# A helical minibinder against a Caulobacterales TNase-like protein

The binder covered a surface of strands and adjoining loops on a TNase-like domain-containing protein from Caulobacterales, where aliphatic side chains and a tryptophan lay among several arginines.

Target sequence: MTMLAILSAGIIACTAPNVHDGDTLRCGKTSIRLFGVDAPEVRRGKTPAEPLAYDARDLLVSLTRERVGCRVVDQDRYGRQVARCWSSASPDLNAAMIRSGLATEWRAYSKGAYTEAQAEAKAAGRGAWAPGAAPRKAR

Starting binder sequence: DEEENKRLKKIIEEYKQEYFKADKKEQKIIISKLAKILEKAEKKGNLEIEKELGDTFLDIYDFVEANQ

Here is the predicted structure of the unmutated complex.
Amino acid sequence: MTMLAILSAGIIACTAPNVHDGDTLRCGKTSIRLFGVDAPEVRRGKTPAEPLAYDARDLLVSLTRERVGCRVVDQDRYGRQVARCWSSASPDLNAAMIRSGLATEWRAYSKGAYTEAQAEAKAAGRGAWAPGAAPRKAR
Amino acid sequence: DEEENKRLKKIIEEYKQEYFKADKKEQKIIISKLAKILEKAEKKGNLEIEKELGDTFLDIYDFVEANQ
Repeated sequence: MTMLAILSAGIIACTAPNVHDGDTLRCGKTSIRLFGVDAPEVRRGKTPAEPLAYDARDLLVSLTRERVGCRVVDQDRYGRQVARCWSSASPDLNAAMIRSGLATEWRAYSKGAYTEAQAEAKAAGRGAWAPGAAPRKAR
Repeated sequence: DEEENKRLKKIIEEYKQEYFKADKKEQKIIISKLAKILEKAEKKGNLEIEKELGDTFLDIYDFVEANQ
């Protein structure tokens, strides 16, 4: 059973979150978007999944098997809590997703907070940065 | 630096122990103070302190859940 605790100051904790894709978690009825992380879209109705979408989702699942904590930094126009998150597996889930190359930084939003993580992924040719990888649509 | 991180870890541990003893009003204040330390650590990219605070918030969550 997914349990949500809202502590003060924008700190929330979640047991067994449901991972929708590589940048979005659900904790009960609360939707949490990883701040500054742009993951490939999973299948949406008639729109097929983007390349690497399920690889990104699977990574985030593996990092969030247990409890997840988040510090909410914003709320988007769809009412999602935009947050920096951690788990026992990783002290910074947002950076981990970008460092993997399976997600990229949304720099217009994050203002370069994950520049080093993305540079590492690019230098190592990971995920979206692999030689011959199709370019992702800019956001 | 190393010395500042040792100081911060001590402060964080002290806040955690105070949380376990505090009433609900004081608990909210303690969370706010810990969240402020986390925000500063995130801005500086101080992963050592981010990990310390992440572990601390998860310990606090366990305490809250155990007392429901």

The binder's second and third helices lay across the target's Leu7, Ile11 and Trp86, and also reached its Arg67, Arg71, Arg84 and the loop carrying Pro91 and Asp92. All structures and outcomes here were computed, and none was measured. Each mutant was made from and compared with the baseline, the best design up to that point.

## The target's Pro91 loop and hydrophobic patch

The first swap, K51V, replaced a third-helix lysine that rested against the target's Pro91. It was predicted to be tolerated, but offered no gain and was not kept. Valine still met the proline, suggesting that the contact needed no charge, and the binder's Leu47 joined it there.

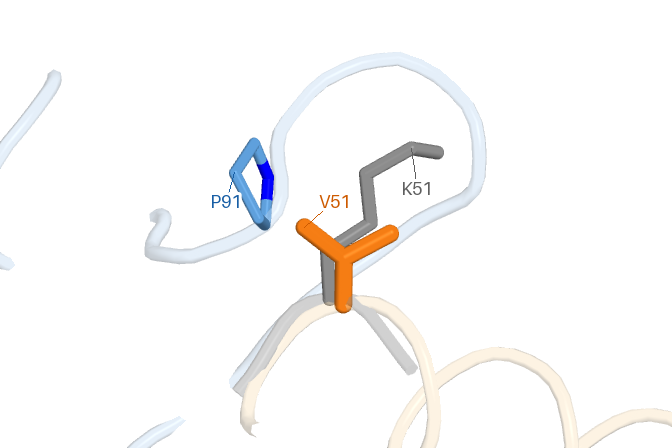
K51V beside the target's Pro91, with the old side chain in gray, the new one in orange and target residues in blue. Dashes in these pictures mark polar contacts in a single prediction; the description keeps to bonds found in a majority of the models.

F57Y added a hydroxyl to a third-helix ring that lay against the target's Ile11 and Trp86. The modelled interface deteriorated sharply. The mutant could not be placed reliably, so I could only infer that a polar group was unwelcome in this greasy site.

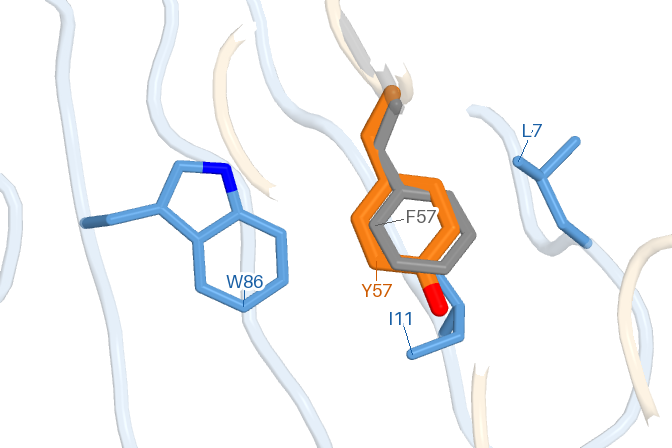
F57Y laid onto the baseline pose, with the target's Leu7, Ile11 and Trp86.

## The Arg71 and Arg84 pair

On the second helix, E42Q neutralized a glutamate that formed a salt bridge with the target's Arg71 and leaned on Arg84. Predicted binding was much stronger, and this mutant became the baseline. Glutamine hydrogen-bonded to Arg71, stayed against Arg84 and added a backbone hydrogen bond with it. An amide can both donate and accept hydrogen bonds, which may have suited the local geometry.

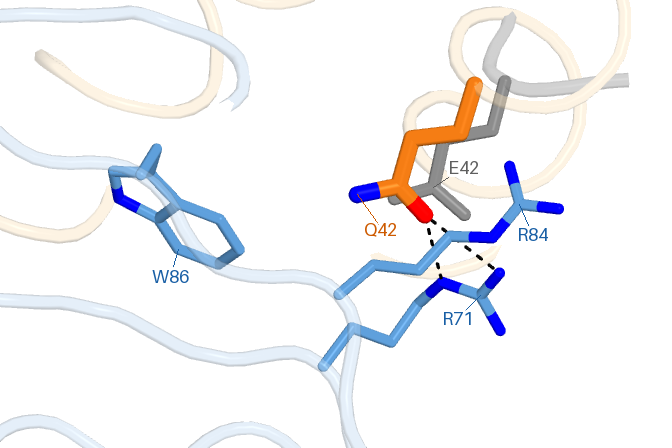
E42Q among the target's Arg71, Arg84 and Trp86.

The next mutant combined Q42E, at that same glutamine, with S32K, at a second-helix serine that grazed the target's Ala9. It underperformed badly in silico. Lys32 lay against Ala9, while Glu42 formed salt bridges with both arginines but lacked the backbone hydrogen bond. The previous result pointed toward the glutamate, though the lysine could have contributed.

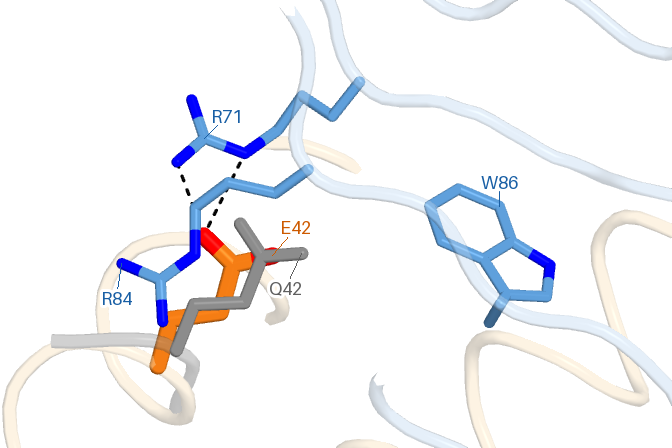
Q42E with the target's Arg71, Arg84 and Trp86.

## The two ends of the third helix

E50P replaced a glutamate near the target's like-charged Asp92, and V64A, made with it, shortened a valine that brushed the target's Leu7. Together they were predicted to be severely damaging, and no dependable model of the complex emerged. Proline may have disturbed the helix, but its effect could not be separated from the alanine's.

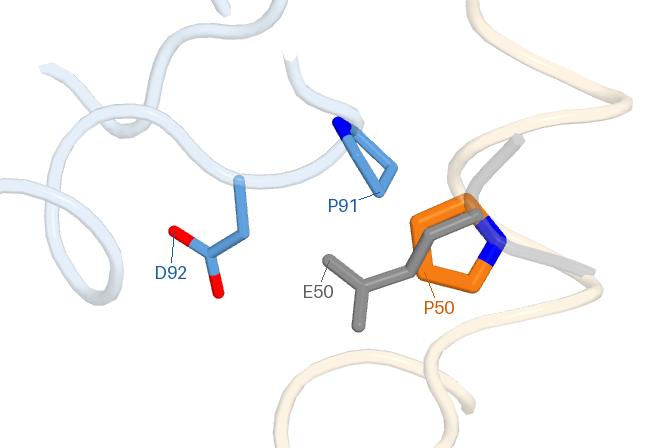
E50P near the target's Pro91 and Asp92.

Y61F removed the hydroxyl from a tyrosine that hydrogen-bonded to the target's Thr15 and contacted Ala5, Ala13 and Arg67. The modelled interface improved, and the swap was carried forward. Phenylalanine touched the target's Leu7, Ile11, Ala13, Arg67 and Gly69, and the binder's Glu65 gained a salt bridge with Arg67. With no hydroxyl to satisfy, the ring was probably freer to settle on nonpolar surface.

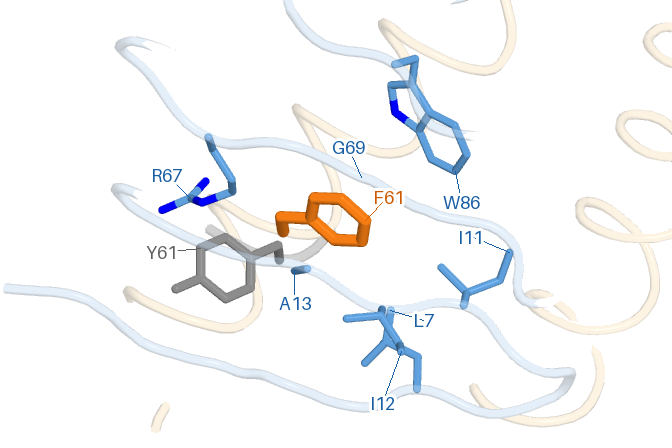
Y61F amid target residues including Leu7, Ile11, Ala13, Arg67 and Gly69.

E50M and E65Q then removed two acids, one near the target's Asp92 and the other paired with its Arg67. This mutant outperformed the baseline in silico and took its place. Met50 nestled against Asp92, whereas Gln65 only skimmed the target's Met3 and Thr15. Trading charge repulsion for packing plausibly outweighed the lost salt bridge, although neither swap was tested alone.

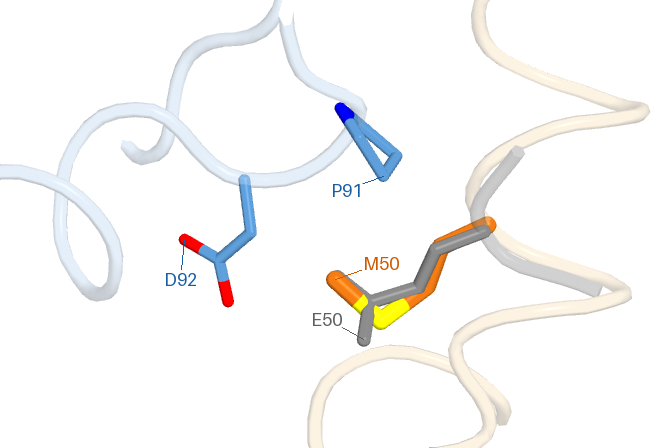
E50M next to the target's Pro91 and Asp92.

## Around Ile11 and Trp86

Q42K replaced the glutamine bonded to the target's Arg71 and Arg84, while F57W enlarged the ring on its Ile11 and Trp86. The pair was predicted to destabilize the complex greatly, and the binder's position became uncertain. A positive charge beside arginines and an oversized ring were both reasonable suspects.

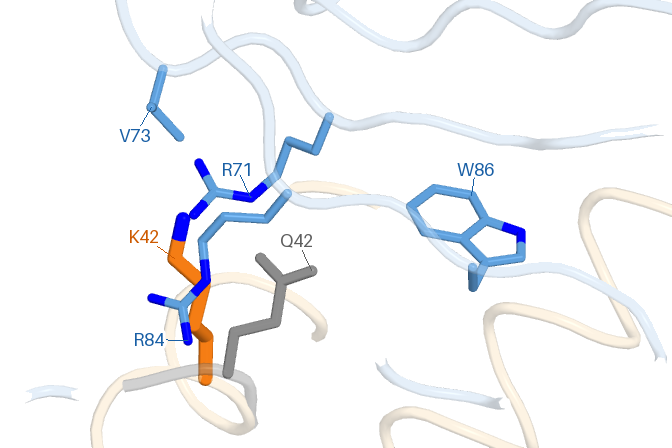
Q42K superimposed on the baseline pose, with the target's Arg71, Val73, Arg84 and Trp86.

A35I, at a second-helix alanine touching the target's Ile11, came with Q42E at the arginine pair. Predicted binding was weaker. Ile35 still met Ile11, Glu42 bridged both arginines, and the binder's Glu39 paired with Arg71. However, the binder's Lys28 lost its backbone hydrogen bond to the target's Ser8, Ile31 left Ile11, and Leu38 left Arg71. The second helix seemed to have shifted, and either swap could have been responsible.

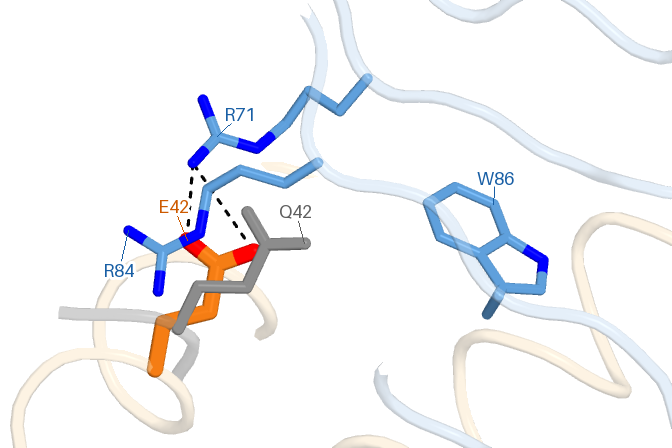
Q42E facing the target's Arg71, Arg84 and Trp86.

A35T alone changed the same alanine beside the target's Ile11. The modelled interface held about level, and the baseline stood. Threonine reached both Ile11 and Arg71, but the binder's Ile31 again lost Ile11, so a branched side chain here may simply have traded one contact for another.

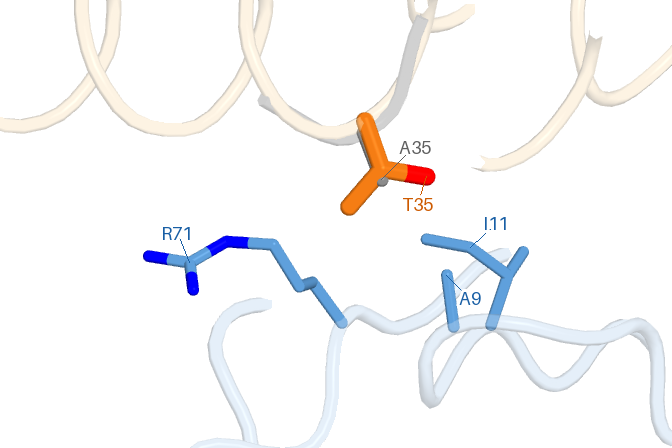
A35T with the target's Ala9, Ile11 and Arg71.

Also on the second helix, K28R altered the lysine bonded to the target's Ser8, and L38I the leucine lying on its Arg71 and Trp86. The combination was predicted to be tolerated, without displacing the baseline. Arg28 preserved the Ser8 contacts, as one might expect for a bond involving backbone, while Ile38 kept Trp86 and let go of Arg71.

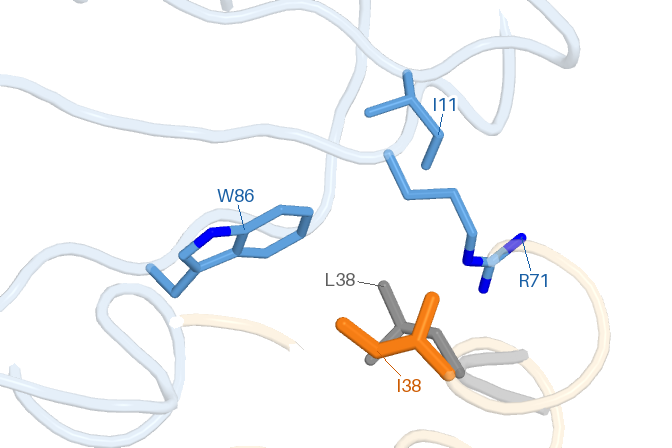
L38I beside the target's Ile11, Arg71 and Trp86.

G54Q put a side chain on a third-helix glycine that made a backbone hydrogen bond with the target's Trp86. Predicted binding became far weaker. The glutamine touched Trp86 and Pro91 and hydrogen-bonded to the proline's backbone, but the original bond disappeared. The binder's Gln42 also lost its backbone bond with the target's Arg84, and Leu58 parted from the target's Ser87. Glycine probably allowed a close approach that the new contacts could not replace.

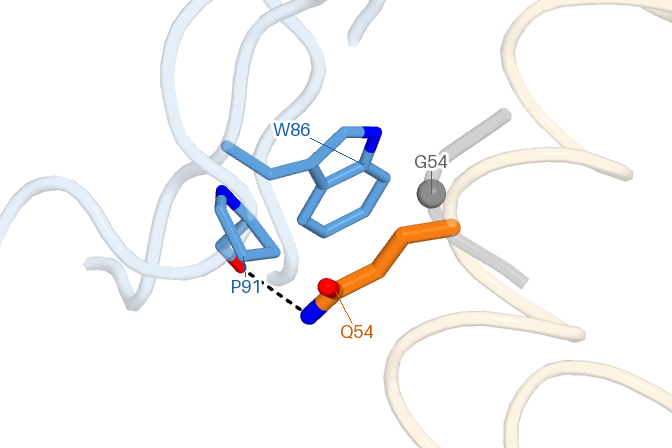
G54Q with the target's Trp86 and Pro91.

Q42E, at the amide facing the arginine pair, was next combined with L53A, at a third-helix leucine with no consistent target contact. This mutant roughly matched the baseline in silico and was not adopted. Glu42 again bridged both arginines. Elsewhere, the binder's Leu58 gained a backbone hydrogen bond with the target's Arg67 and contact with Val68, and the binder's Asp59 paired with Arg67. These gains may have offset the loss of glutamine, so the cost of glutamate appeared to depend on context.

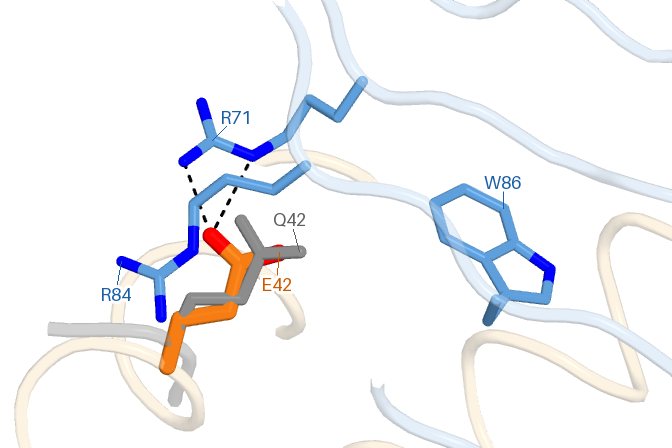
Q42E alongside the target's Arg71, Arg84 and Trp86.

## The Ser8 edge and the arginine side

S32I and V64M enlarged two fringe residues, the serine only just reaching the target's Ser8 and Ala9 and the valine its Leu7. Predicted binding was essentially unchanged, and neither was retained. Ile32 settled on Ser8 and Met64 on Leu7, but the binder's Lys28 and Ile31 lost packing with Ser8 and Ile11 respectively, perhaps cancelling any benefit.

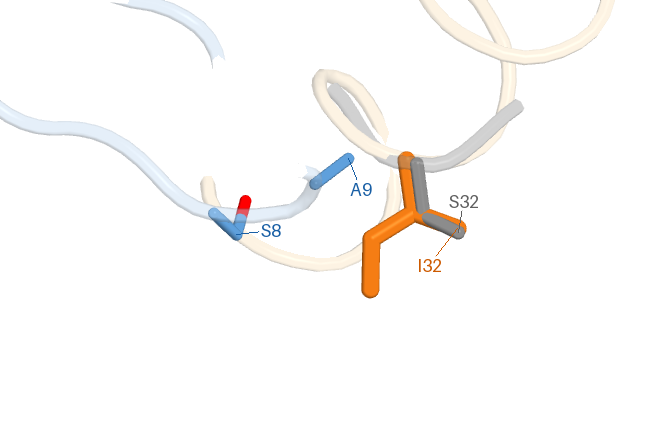
S32I near the target's Ser8 and Ala9.

Q42L exchanged the amide at the target's Arg71 and Arg84 for a hydrocarbon, while Q65N shortened a glutamine in glancing contact with its Met3 and Thr15. The modelled interface deteriorated severely. Leu42 still touched Arg84 but made no hydrogen bonds to either arginine, and a new salt bridge from the binder's Glu39 to Arg71 did not rescue it. Since Asn65 behaved much like Gln65, position 42 was the likelier cause, though it was not isolated.

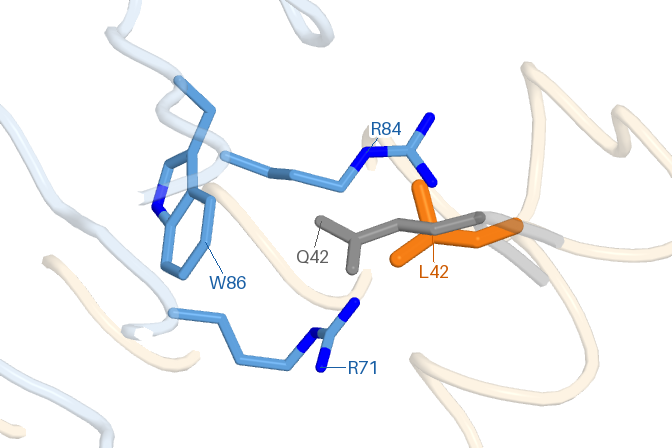
Q42L among the target's Arg71, Arg84 and Trp86.

I31L moved the branch of a second-helix side chain that contacted the target's Leu7, Ser8 and Ile11. It was predicted to be tolerated, leaving the baseline in place. Leucine kept only Leu7, and the binder's Lys28 lost its backbone bond to Ser8. The contacts did not explain why this cost so little.

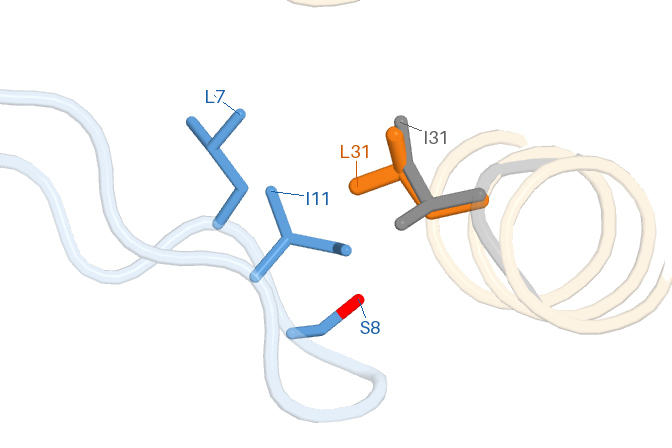
I31L with the target's Leu7, Ser8 and Ile11.

## The whole interface

The best design carried E42Q, E50M, Y61F and E65Q. It far outperformed the starting binder in silico, and its interface was modelled with confidence.

Final binder sequence: DEEENKRLKKIIEEYKQEYFKADKKEQKIIISKLAKILEKAQKKGNLEIMKELGDTFLDIFDFVQANQ

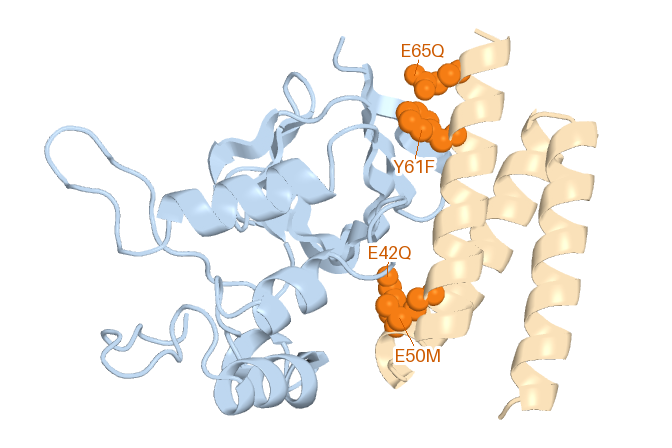
The final complex, with the target in pale blue, the binder in pale orange and side chains that differ from the start as orange spheres.

The predictions favored a close, nonpolar fit over the target's Ile11 and Trp86, supplied by the binder's Ile31, Ala35, Leu38, Phe57 and Leu58, with glycine at 54 apparently leaving room for the helix to approach. At binder position 61 they preferred phenylalanine to tyrosine, and in the final model that ring lay on the target's Ala5, Ala13, Cys14, Thr15 and Arg67. Around this core they favored a neutral, hydrogen-bonding glutamine at 42 for the target's Arg71 and Arg84, and probably an uncharged methionine at 50 beside its Asp92. The binder's Asp62 kept its salt bridge with the target's Arg67.

Binder positions 28, 31, 32, 35, 38, 51 and 64 accepted some variation without predicted gain. The clearest things to avoid were a hydroxyl on the ring at 57 and a long side chain at 54. Paired swaps also argued, less directly, against lysine or leucine at 42, proline at 50 and tryptophan at 57. Although the surface was rich in arginine, extra salt bridges were no guarantee of stronger predicted binding.